The target is the PhnB protein from Actinomycetes, possibly a single domain of it.

Target sequence: MAADTVSPHYRSGTPLIAVHDAPAALDFYQAAFGAQPLARLDAPDGRVMHAAILIYGSPVVVADEMPEVGLHSPHHYGGTAFSIILACEDADAAHARAVAAGALSLAPVQEDFSGSRHGLVQCPFGHRWLTTSRTEALSFDQINDRFQAWLAAGEPIELSQDGG

Starting antibody Fv, numbered sequentially along each chain: VH: EVQLQQSGTVLARPGASVKMSCKASGYNVKKHAIHWVKQRPGQGLEWIGTILFDGDFESYNQKFKGKAKLTAVTSASTAYMEVSSLTNEDSAVYYCTRDSDDGAYGFAYWGQGTSVTVSS VL: DVLMTQTPLSLPVSLGDQASISCRSSQSLVRAGGITLLEWYLQKPGQSPKLLIYKVSNRLSGVPDRFSGSGSGTDFTLKISRVEAEDLGVYYCFQFSKGYTFGGGTKLEIK

This is the structural model for those sequences.
Amino acid sequence: MAADTVSPHYRSGTPLIAVHDAPAALDFYQAAFGAQPLARLDAPDGRVMHAAILIYGSPVVVADEMPEVGLHSPHHYGGTAFSIILACEDADAAHARAVAAGALSLAPVQEDFSGSRHGLVQCPFGHRWLTTSRTEALSFDQINDRFQAWLAAGEPIELSQDGG
Amino acid sequence: EVQLQQSGTVLARPGASVKMSCKASGYNVKKHAIHWVKQRPGQGLEWIGTILFDGDFESYNQKFKGKAKLTAVTSASTAYMEVSSLTNEDSAVYYCTRDSDDGAYGFAYWGQGTSVTVSS
Amino acid sequence: DVLMTQTPLSLPVSLGDQASISCRSSQSLVRAGGITLLEWYLQKPGQSPKLLIYKVSNRLSGVPDRFSGSGSGTDFTLKISRVEAEDLGVYYCFQFSKGYTFGGGTKLEIK
Repeated sequence: MAADTVSPHYRSGTPLIAVHDAPAALDFYQAAFGAQPLARLDAPDGRVMHAAILIYGSPVVVADEMPEVGLHSPHHYGGTAFSIILACEDADAAHARAVAAGALSLAPVQEDFSGSRHGLVQCPFGHRWLTTSRTEALSFDQINDRFQAWLAAGEPIELSQDGG
Repeated sequence: EVQLQQSGTVLARPGASVKMSCKASGYNVKKHAIHWVKQRPGQGLEWIGTILFDGDFESYNQKFKGKAKLTAVTSASTAYMEVSSLTNEDSAVYYCTRDSDDGAYGFAYWGQGTSVTVSS
Repeated sequence: DVLMTQTPLSLPVSLGDQASISCRSSQSLVRAGGITLLEWYLQKPGQSPKLLIYKVSNRLSGVPDRFSGSGSGTDFTLKISRVEAEDLGVYYCFQFSKGYTFGGGTKLEIK
């Protein structure tokens, strides 16, 4: 009999993100994204070593900084090299909720050639979250055709993914 | 053309409640939260709380939890605040406000204020 | 909680004077990612507050260039290079880097 080798709290590509104040970040993600706690491990020194949460059906792990093993947060680096895409039913509602909870809107929700609406927020802990929802059920070939038509029309390319 | 129109002056007795309104127009109310701010006569400004239309989101300054209750009705484009168990310290002008169009800055649009006077 | 302290409480001026208003926070207002969410408002008598400056130093469209904001971390300043009658009123600093906090206000008035 095969053993179950995948933790029920993970998916294959589960992000672990570090923050400079994990308890405050967990409260923020609950308020902003309706995050549901799955599991949490606290160190005796008060740090959150591992907090698995569910955001829009996908797991994210949040941890305090662990400088002793080189785990630093956007506070330490002055930013991040990545954004997390949150596929959701209503990108406008998700974006507005995140901003109301204390995120900064970096790009307002807009529709583009992909038949999707998406916007970008930066949370108070420096992580970037792109909310996206489909307005049309397009295949990749259809999206590519629209993209090529957009380029041929001489319109400026506006990528909703900012630094990604 | 974004406008926040607030309800009129209220005279109230101690211990009562008052419910005031903020009618939003000129934009899609689902895209922006409404914030509430208190100003006592001759004093500064104090944030009370924030609410979304159709929202499963409302947030309060700790000082106002249990004192203020925020609600919103999307079909009427109107946010409401109820202040309960009124005392003289609740006598103030109450503002509703909204963030900028691009979300880049704080309280860009303000209502005209609702004056509440609590007298014994 | 982040406390915001404004000085002076009252600033009497003559028209044409330069005015300088200080705002200090009890904690750094720099968010992770390097952004500082500090703003300045003017409230004229009988009116709602109006936003002047956002993100420390950016003037809102339509705000005269005699207004300038500066500062970093915990110390911020609003300057008016030549005060005009329309500039009189109460100035508030405001932060939303960590929660929402107004300063106590500075009344700009004629001597």

All structures and outcomes here come from computed predictions, and none has been measured.

## Candidate 1

Following VH A104V/VL G33N, the target is predicted to be bound worse than by the starting design. In CDR-L1, VL G33 only brushes target P74, G78, G79 and Q122, whereas asparagine lies against Q122 and hydrogen-bonds to it. VL A32 also gains contact with target P74. VH 104, in CDR-H3, makes no lasting contact as alanine or valine, but nearby VH D102 loses its backbone hydrogen bond to target S105. That loss may outweigh the gains, though neither swap can be blamed alone.

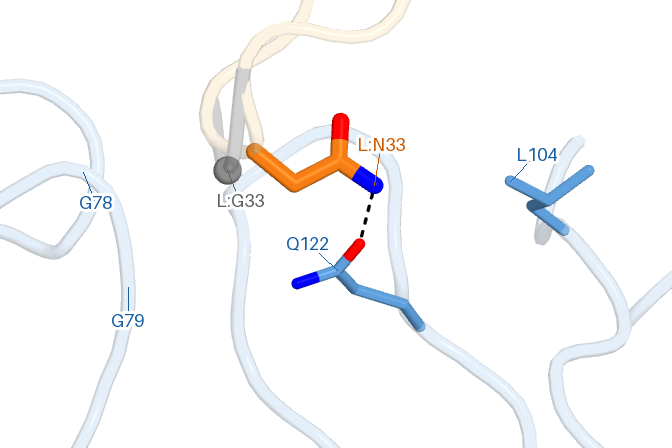
VL G33N near target G78, G79, L104 and Q122, with the old side chain gray, the new one orange and target residues blue. These views use one predicted model apiece and draw its polar contacts as dashes; the discussion ignores those that don't recur across predictions.

## Candidate 2

A single swap is made, VL G33A, and the predicted outcome for binding is an improvement. Like glycine, alanine meets the target only lightly, here at G78, Q122 and G126, so the contacts do not explain the gain. Its methyl group may restrict the loop's flexibility while taking up little room. The swap is carried forward.

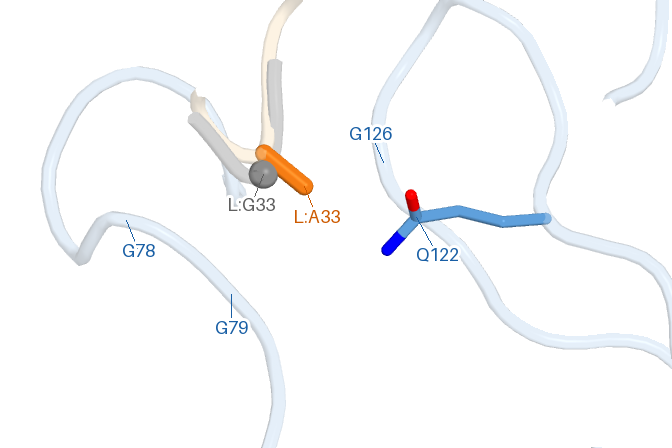
VL G33A near target G78, G79, Q122 and G126.

## Candidate 3

The VL A32K variant loses a great deal of predicted affinity. The alanine, in CDR-L1, nestles against target H75 and F125, and with lysine the complex can no longer be modelled reliably. A long, charged side chain probably finds too little room beside these rings. The swap is dropped.

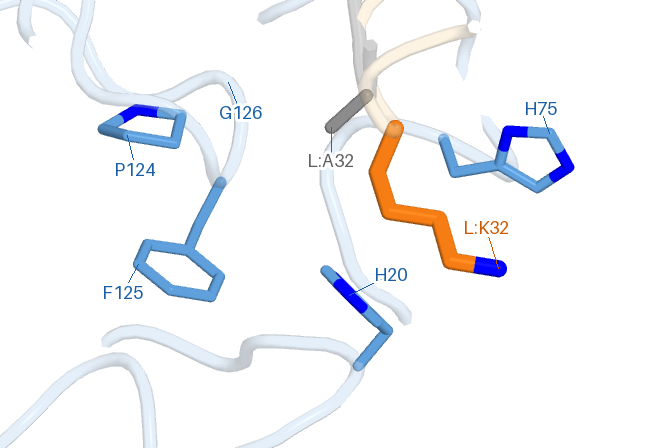
VL A32K near target H20, H75, P124, F125 and G126.

## Candidate 4

With VH A104S/VL R31Y/VL L37Y, predicted binding goes down sharply. In the best design so far, VL R31 hydrogen-bonds to the backbone of target G102 and rests on P124. VL L37 makes hydrophobic contact with target L104, which VH A104 grazes. The variant has no dependable binding geometry. Fitting both aromatic rings into CDR-L1 may be difficult, but the individual effects are unresolved, and none of the swaps is kept.

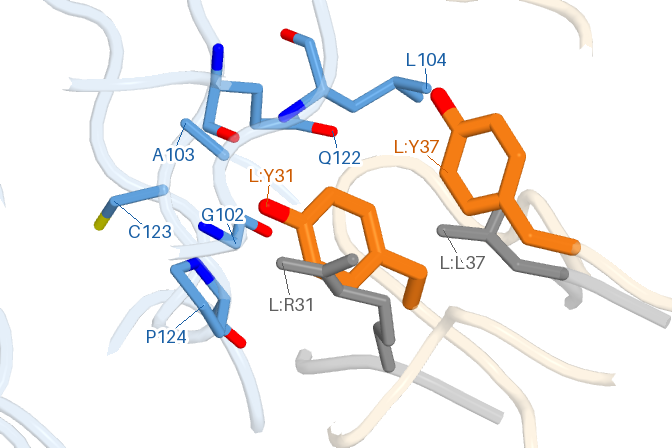
VL R31Y/L37Y, laid onto the earlier design's pose, near target G102, A103, L104, Q122, C123 and P124.

## Candidate 5

It seems from the prediction that VH F57V/D102L is strongly unfavorable to binding. VH F57, in CDR-H2, covers a helical patch formed by target A31, R97, A100 and A101, and VH D102 has the backbone hydrogen bond to target S105. The variant cannot be placed on the target with confidence. Valine probably covers less of the patch than a phenyl ring, and leucine could also disturb CDR-H3. Both swaps are discarded.

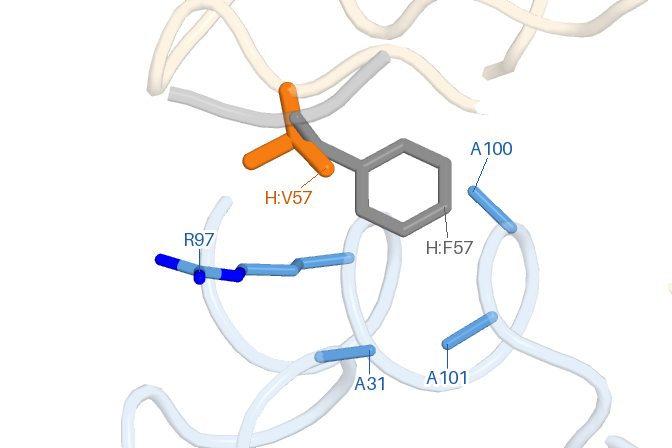
VH F57V, laid onto the earlier design's pose, near target A31, R97, A100 and A101.

## Candidate 6

Applied to the best design so far, VL A32G/K98Y is predicted to favor binding. VL 32 trades side-chain contact with target H75 and F125 for backbone-to-backbone hydrogen bonds with H75 and P124, plausibly because glycine lets the loop approach more closely. In CDR-L3, VL K98 has no stable partner, but tyrosine hydrogen-bonds to target H20 and lies against P124.

The gain comes despite the loss of a salt bridge between VH K31 and target D92, and of close contact from VL I35 and L37 to target L104. The swaps share the credit and are carried forward.

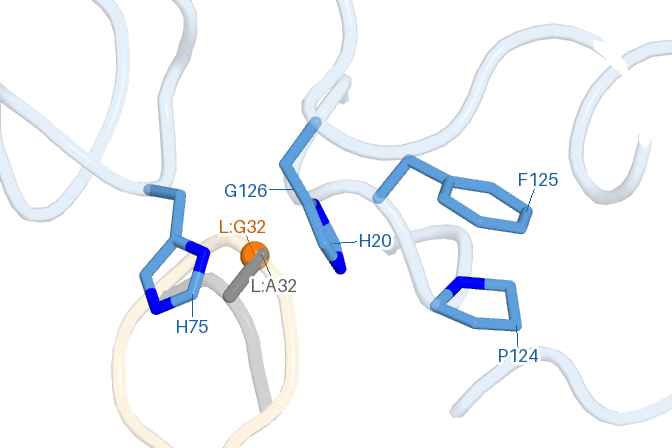
VL A32G near target H20, H75, P124, F125 and G126.

## Candidate 7

Following VH F57I/D102S, the target is expected to be bound far worse than by the best design so far. Before the swaps, VH F57 sits on target R97, A100 and A101, while VH D102 only skims target S105. Afterward, no reliable complex emerges. Since VH D102 now contributes little direct contact, the missing ring is the likelier cause: branched isoleucine, like valine, may not replace its flat face. Neither swap is isolated, however, and neither is kept.

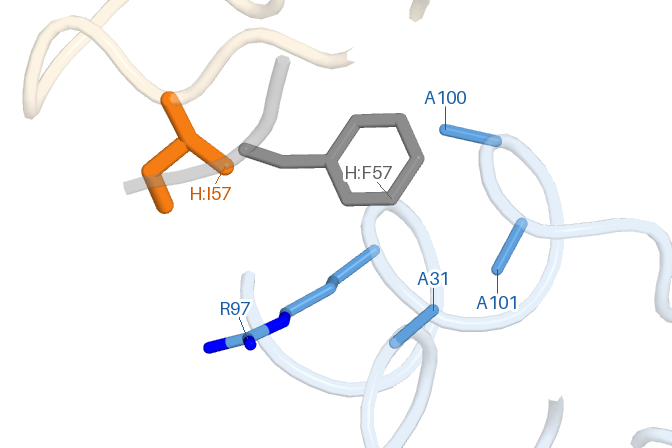
VH F57I, laid onto the earlier design's pose, near target A31, R97, A100 and A101.

## Candidate 8

The swaps VH L52E/VL V30L are made, and the computed outcome is a steep decline in binding. VH L52, in CDR-H2, leans on target A96 and R97, and VL V30 makes glancing contact with target H20 and H75. The variant's position on the target is uncertain. Glutamate might seem to suit R97, but burying a carboxylate against A96 is probably costly. The larger VL side chain may also contribute, and both swaps are dropped.

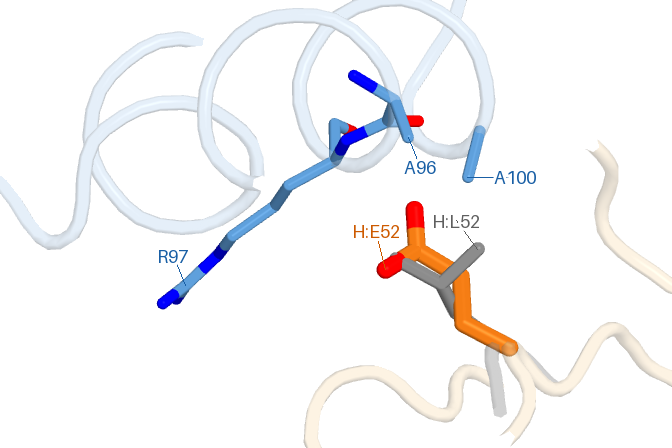
VH L52E, laid onto the earlier design's pose, near target A96, R97 and A100.

## Candidate 9

The VH G103A/VL G32R/VL Y98F variant suffers a large loss of predicted affinity. VH G103 has only faint contact with target L104, but VL G32 and Y98 supply the hydrogen bonds gained in candidate 6. No trustworthy arrangement is found for the variant. Phenylalanine lacks the hydroxyl to bond with target H20, and arginine probably crowds target H75 and P124, echoing the result with lysine at VL 32. None of these swaps is retained.

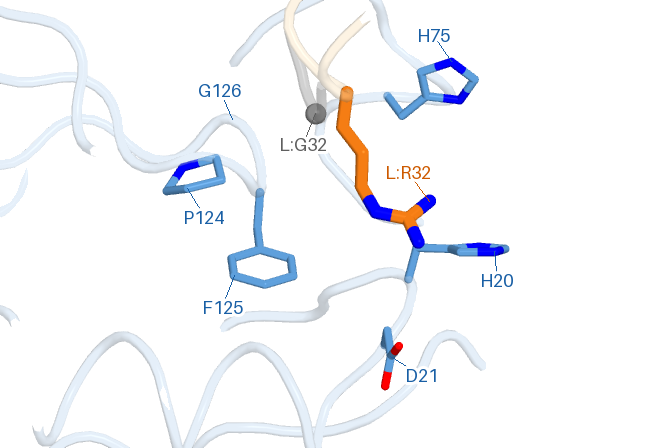
VL G32R near target H20, D21, H75, P124, F125 and G126.

## Candidate 10

With VH K31Y/VL R31Y, predicted binding goes down. In CDR-H1, tyrosine removes a positive charge close to target R117 and contacts D90, D92 and A93. VL Y31 hydrogen-bonds to the backbone of target G102, as arginine does, and also to that of L104 and Q122, while resting against L104, C123 and P124. VL A33 gains contact with target G78 and a backbone hydrogen bond to Q122, and VL I35 returns to target L104.

However, VL G32 loses its bond to target H75, VL Y98 its bond to H20, and VH F57 its contact with R97. The new interactions seem to come at the expense of more valuable ones, so the pair is dropped. Because a complex is still modelled, VL R31Y alone is unlikely to explain candidate 4.

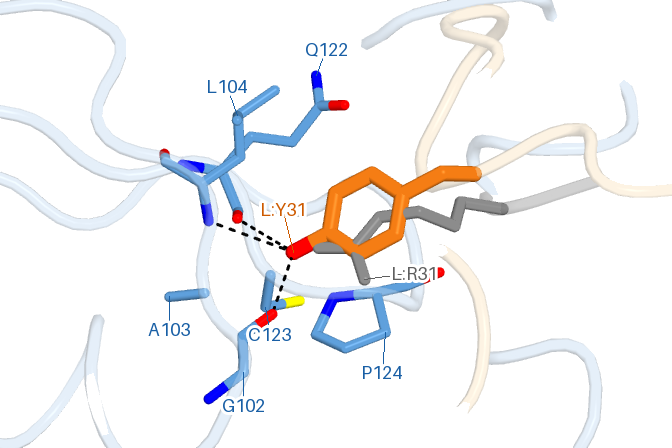
VL R31Y near target G102, A103, L104, Q122, C123 and P124.

## Candidate 11

Placed in the best design so far, VH D101E/VH G103N/VL I35V seems favorable to predicted binding. VH D101 grazes target D162, a like charge, while glutamate has no persistent contact. At VH 103, asparagine reaches target V99 and S105, where glycine only skims L104. VL I35 lightly touches target L104 and Q122, but the shorter valine settles against L104, and VL L37 regains its contact there. A closer fit around this stretch of the target may explain the gain, though no swap is tested alone. All are carried forward.

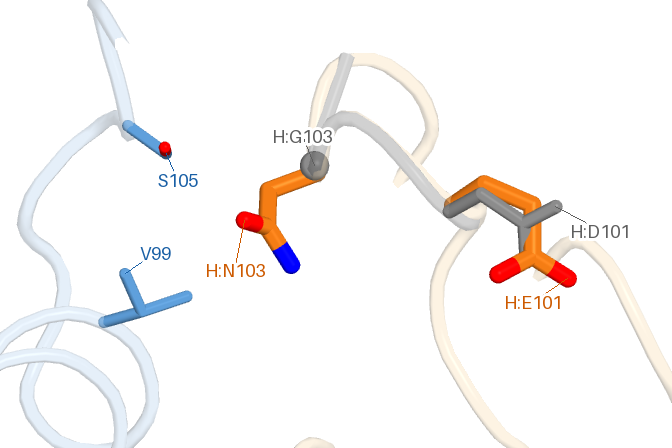
VH D101E/G103N near target V99 and S105.

## Candidate 12

Applied to the best design so far, VH F57E/VL R31V/VL G32N strongly disfavors binding in the prediction, and no convincing complex is obtained. Each swap alters an established contact. Glutamate replaces the ring on the target's helical patch with a charge, valine cannot make arginine's side-chain hydrogen bond to target G102, and asparagine adds bulk where glycine bonds to target H75 and P124. Any of these could be responsible, and all are discarded.

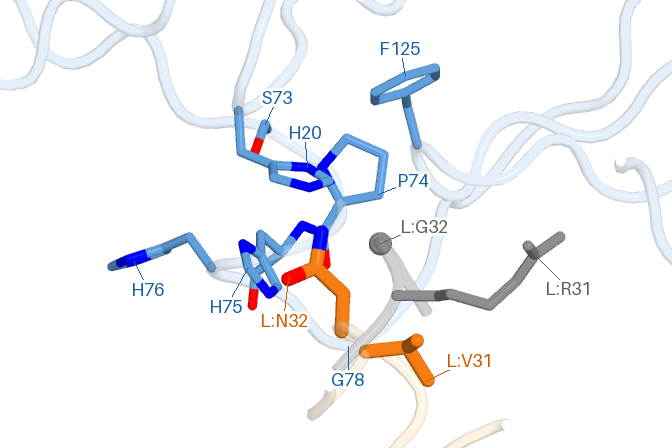
VL R31V/G32N, laid onto the earlier design's pose, near target H20, S73, P74, H75, H76, G78 and F125.

## Candidate 13

Following VH A33F, the target is predicted to be bound far worse than by the best design so far. This CDR-H1 alanine sits directly against target A100, and with phenylalanine the binding geometry becomes unreliable. Contact between such small side chains suggests a gap too narrow for a ring. Alanine stays.

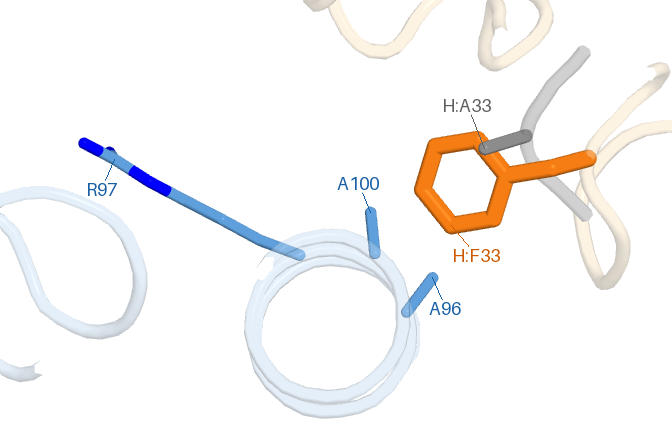
VH A33F near target A96, R97 and A100.

## Candidate 14

The swap VH D54W is made, and the predicted outcome for binding is a decline. The CDR-H2 aspartate has no regular target partner, whereas tryptophan hydrogen-bonds to target D90 and lies against A93. VL Y100 also gains a hydrogen bond to the backbone of target A100. These added contacts do not account for the result, and the swap is dropped.

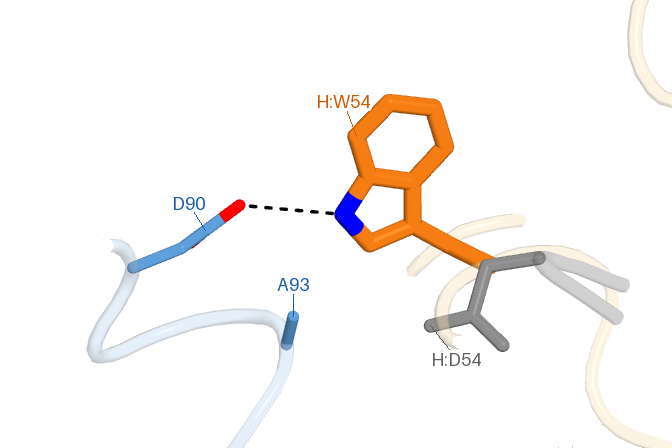
VH D54W near target D90 and A93.

## What the predictions favor

The best design overall is candidate 11, which is predicted to bind far better than the start and has a confidently modelled interface. It carries VH D101E/G103N and VL A32G/G33A/I35V/K98Y.

Final sequence: VH: EVQLQQSGTVLARPGASVKMSCKASGYNVKKHAIHWVKQRPGQGLEWIGTILFDGDFESYNQKFKGKAKLTAVTSASTAYMEVSSLTNEDSAVYYCTRDSEDNAYGFAYWGQGTSVTVSS VL: DVLMTQTPLSLPVSLGDQASISCRSSQSLVRGAGVTLLEWYLQKPGQSPKLLIYKVSNRLSGVPDRFSGSGSGTDFTLKISRVEAEDLGVYYCFQFSYGYTFGGGTKLEIK

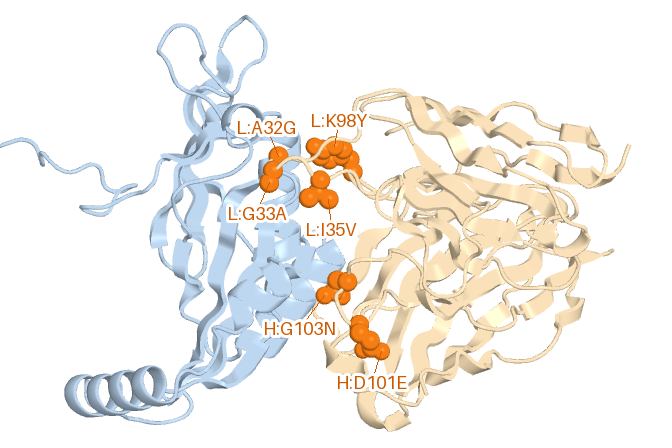
The final complex, with the target pale blue, the binder pale orange and side chains that differ from the start as orange spheres.

On the target's helical patch, the predictions favor nonpolar VH side chains: a small alanine at 33 against target A100, leucine at 52 against A96 and R97, and phenylalanine at 57 across A31, R97, A100 and A101. Beside that patch, the favored design has VH N103 against target V99 and S105, and the aliphatic VL V35 and L37 on target L104.

At the target's loops, the predictions favor a close approach with hydrogen bonding. VL R31 reaches the backbone of target G102, VL G32 pairs with the backbone of H75 and P124, and a small VL A33 fits against Q122. VL Y98 offers a hydroxyl to target H20 and a ring to P124.

The clearest things to avoid are a bulky side chain at VH 33 and a long, charged one at VL 32, each supported by a single swap. Replacing VH F57 or putting a charge at VH 52 also looks unfavorable, although only in combined swaps. Extra contacts are no guarantee of improvement: both candidates that extend an aromatic ring toward target D90 and A93 are predicted to bind worse.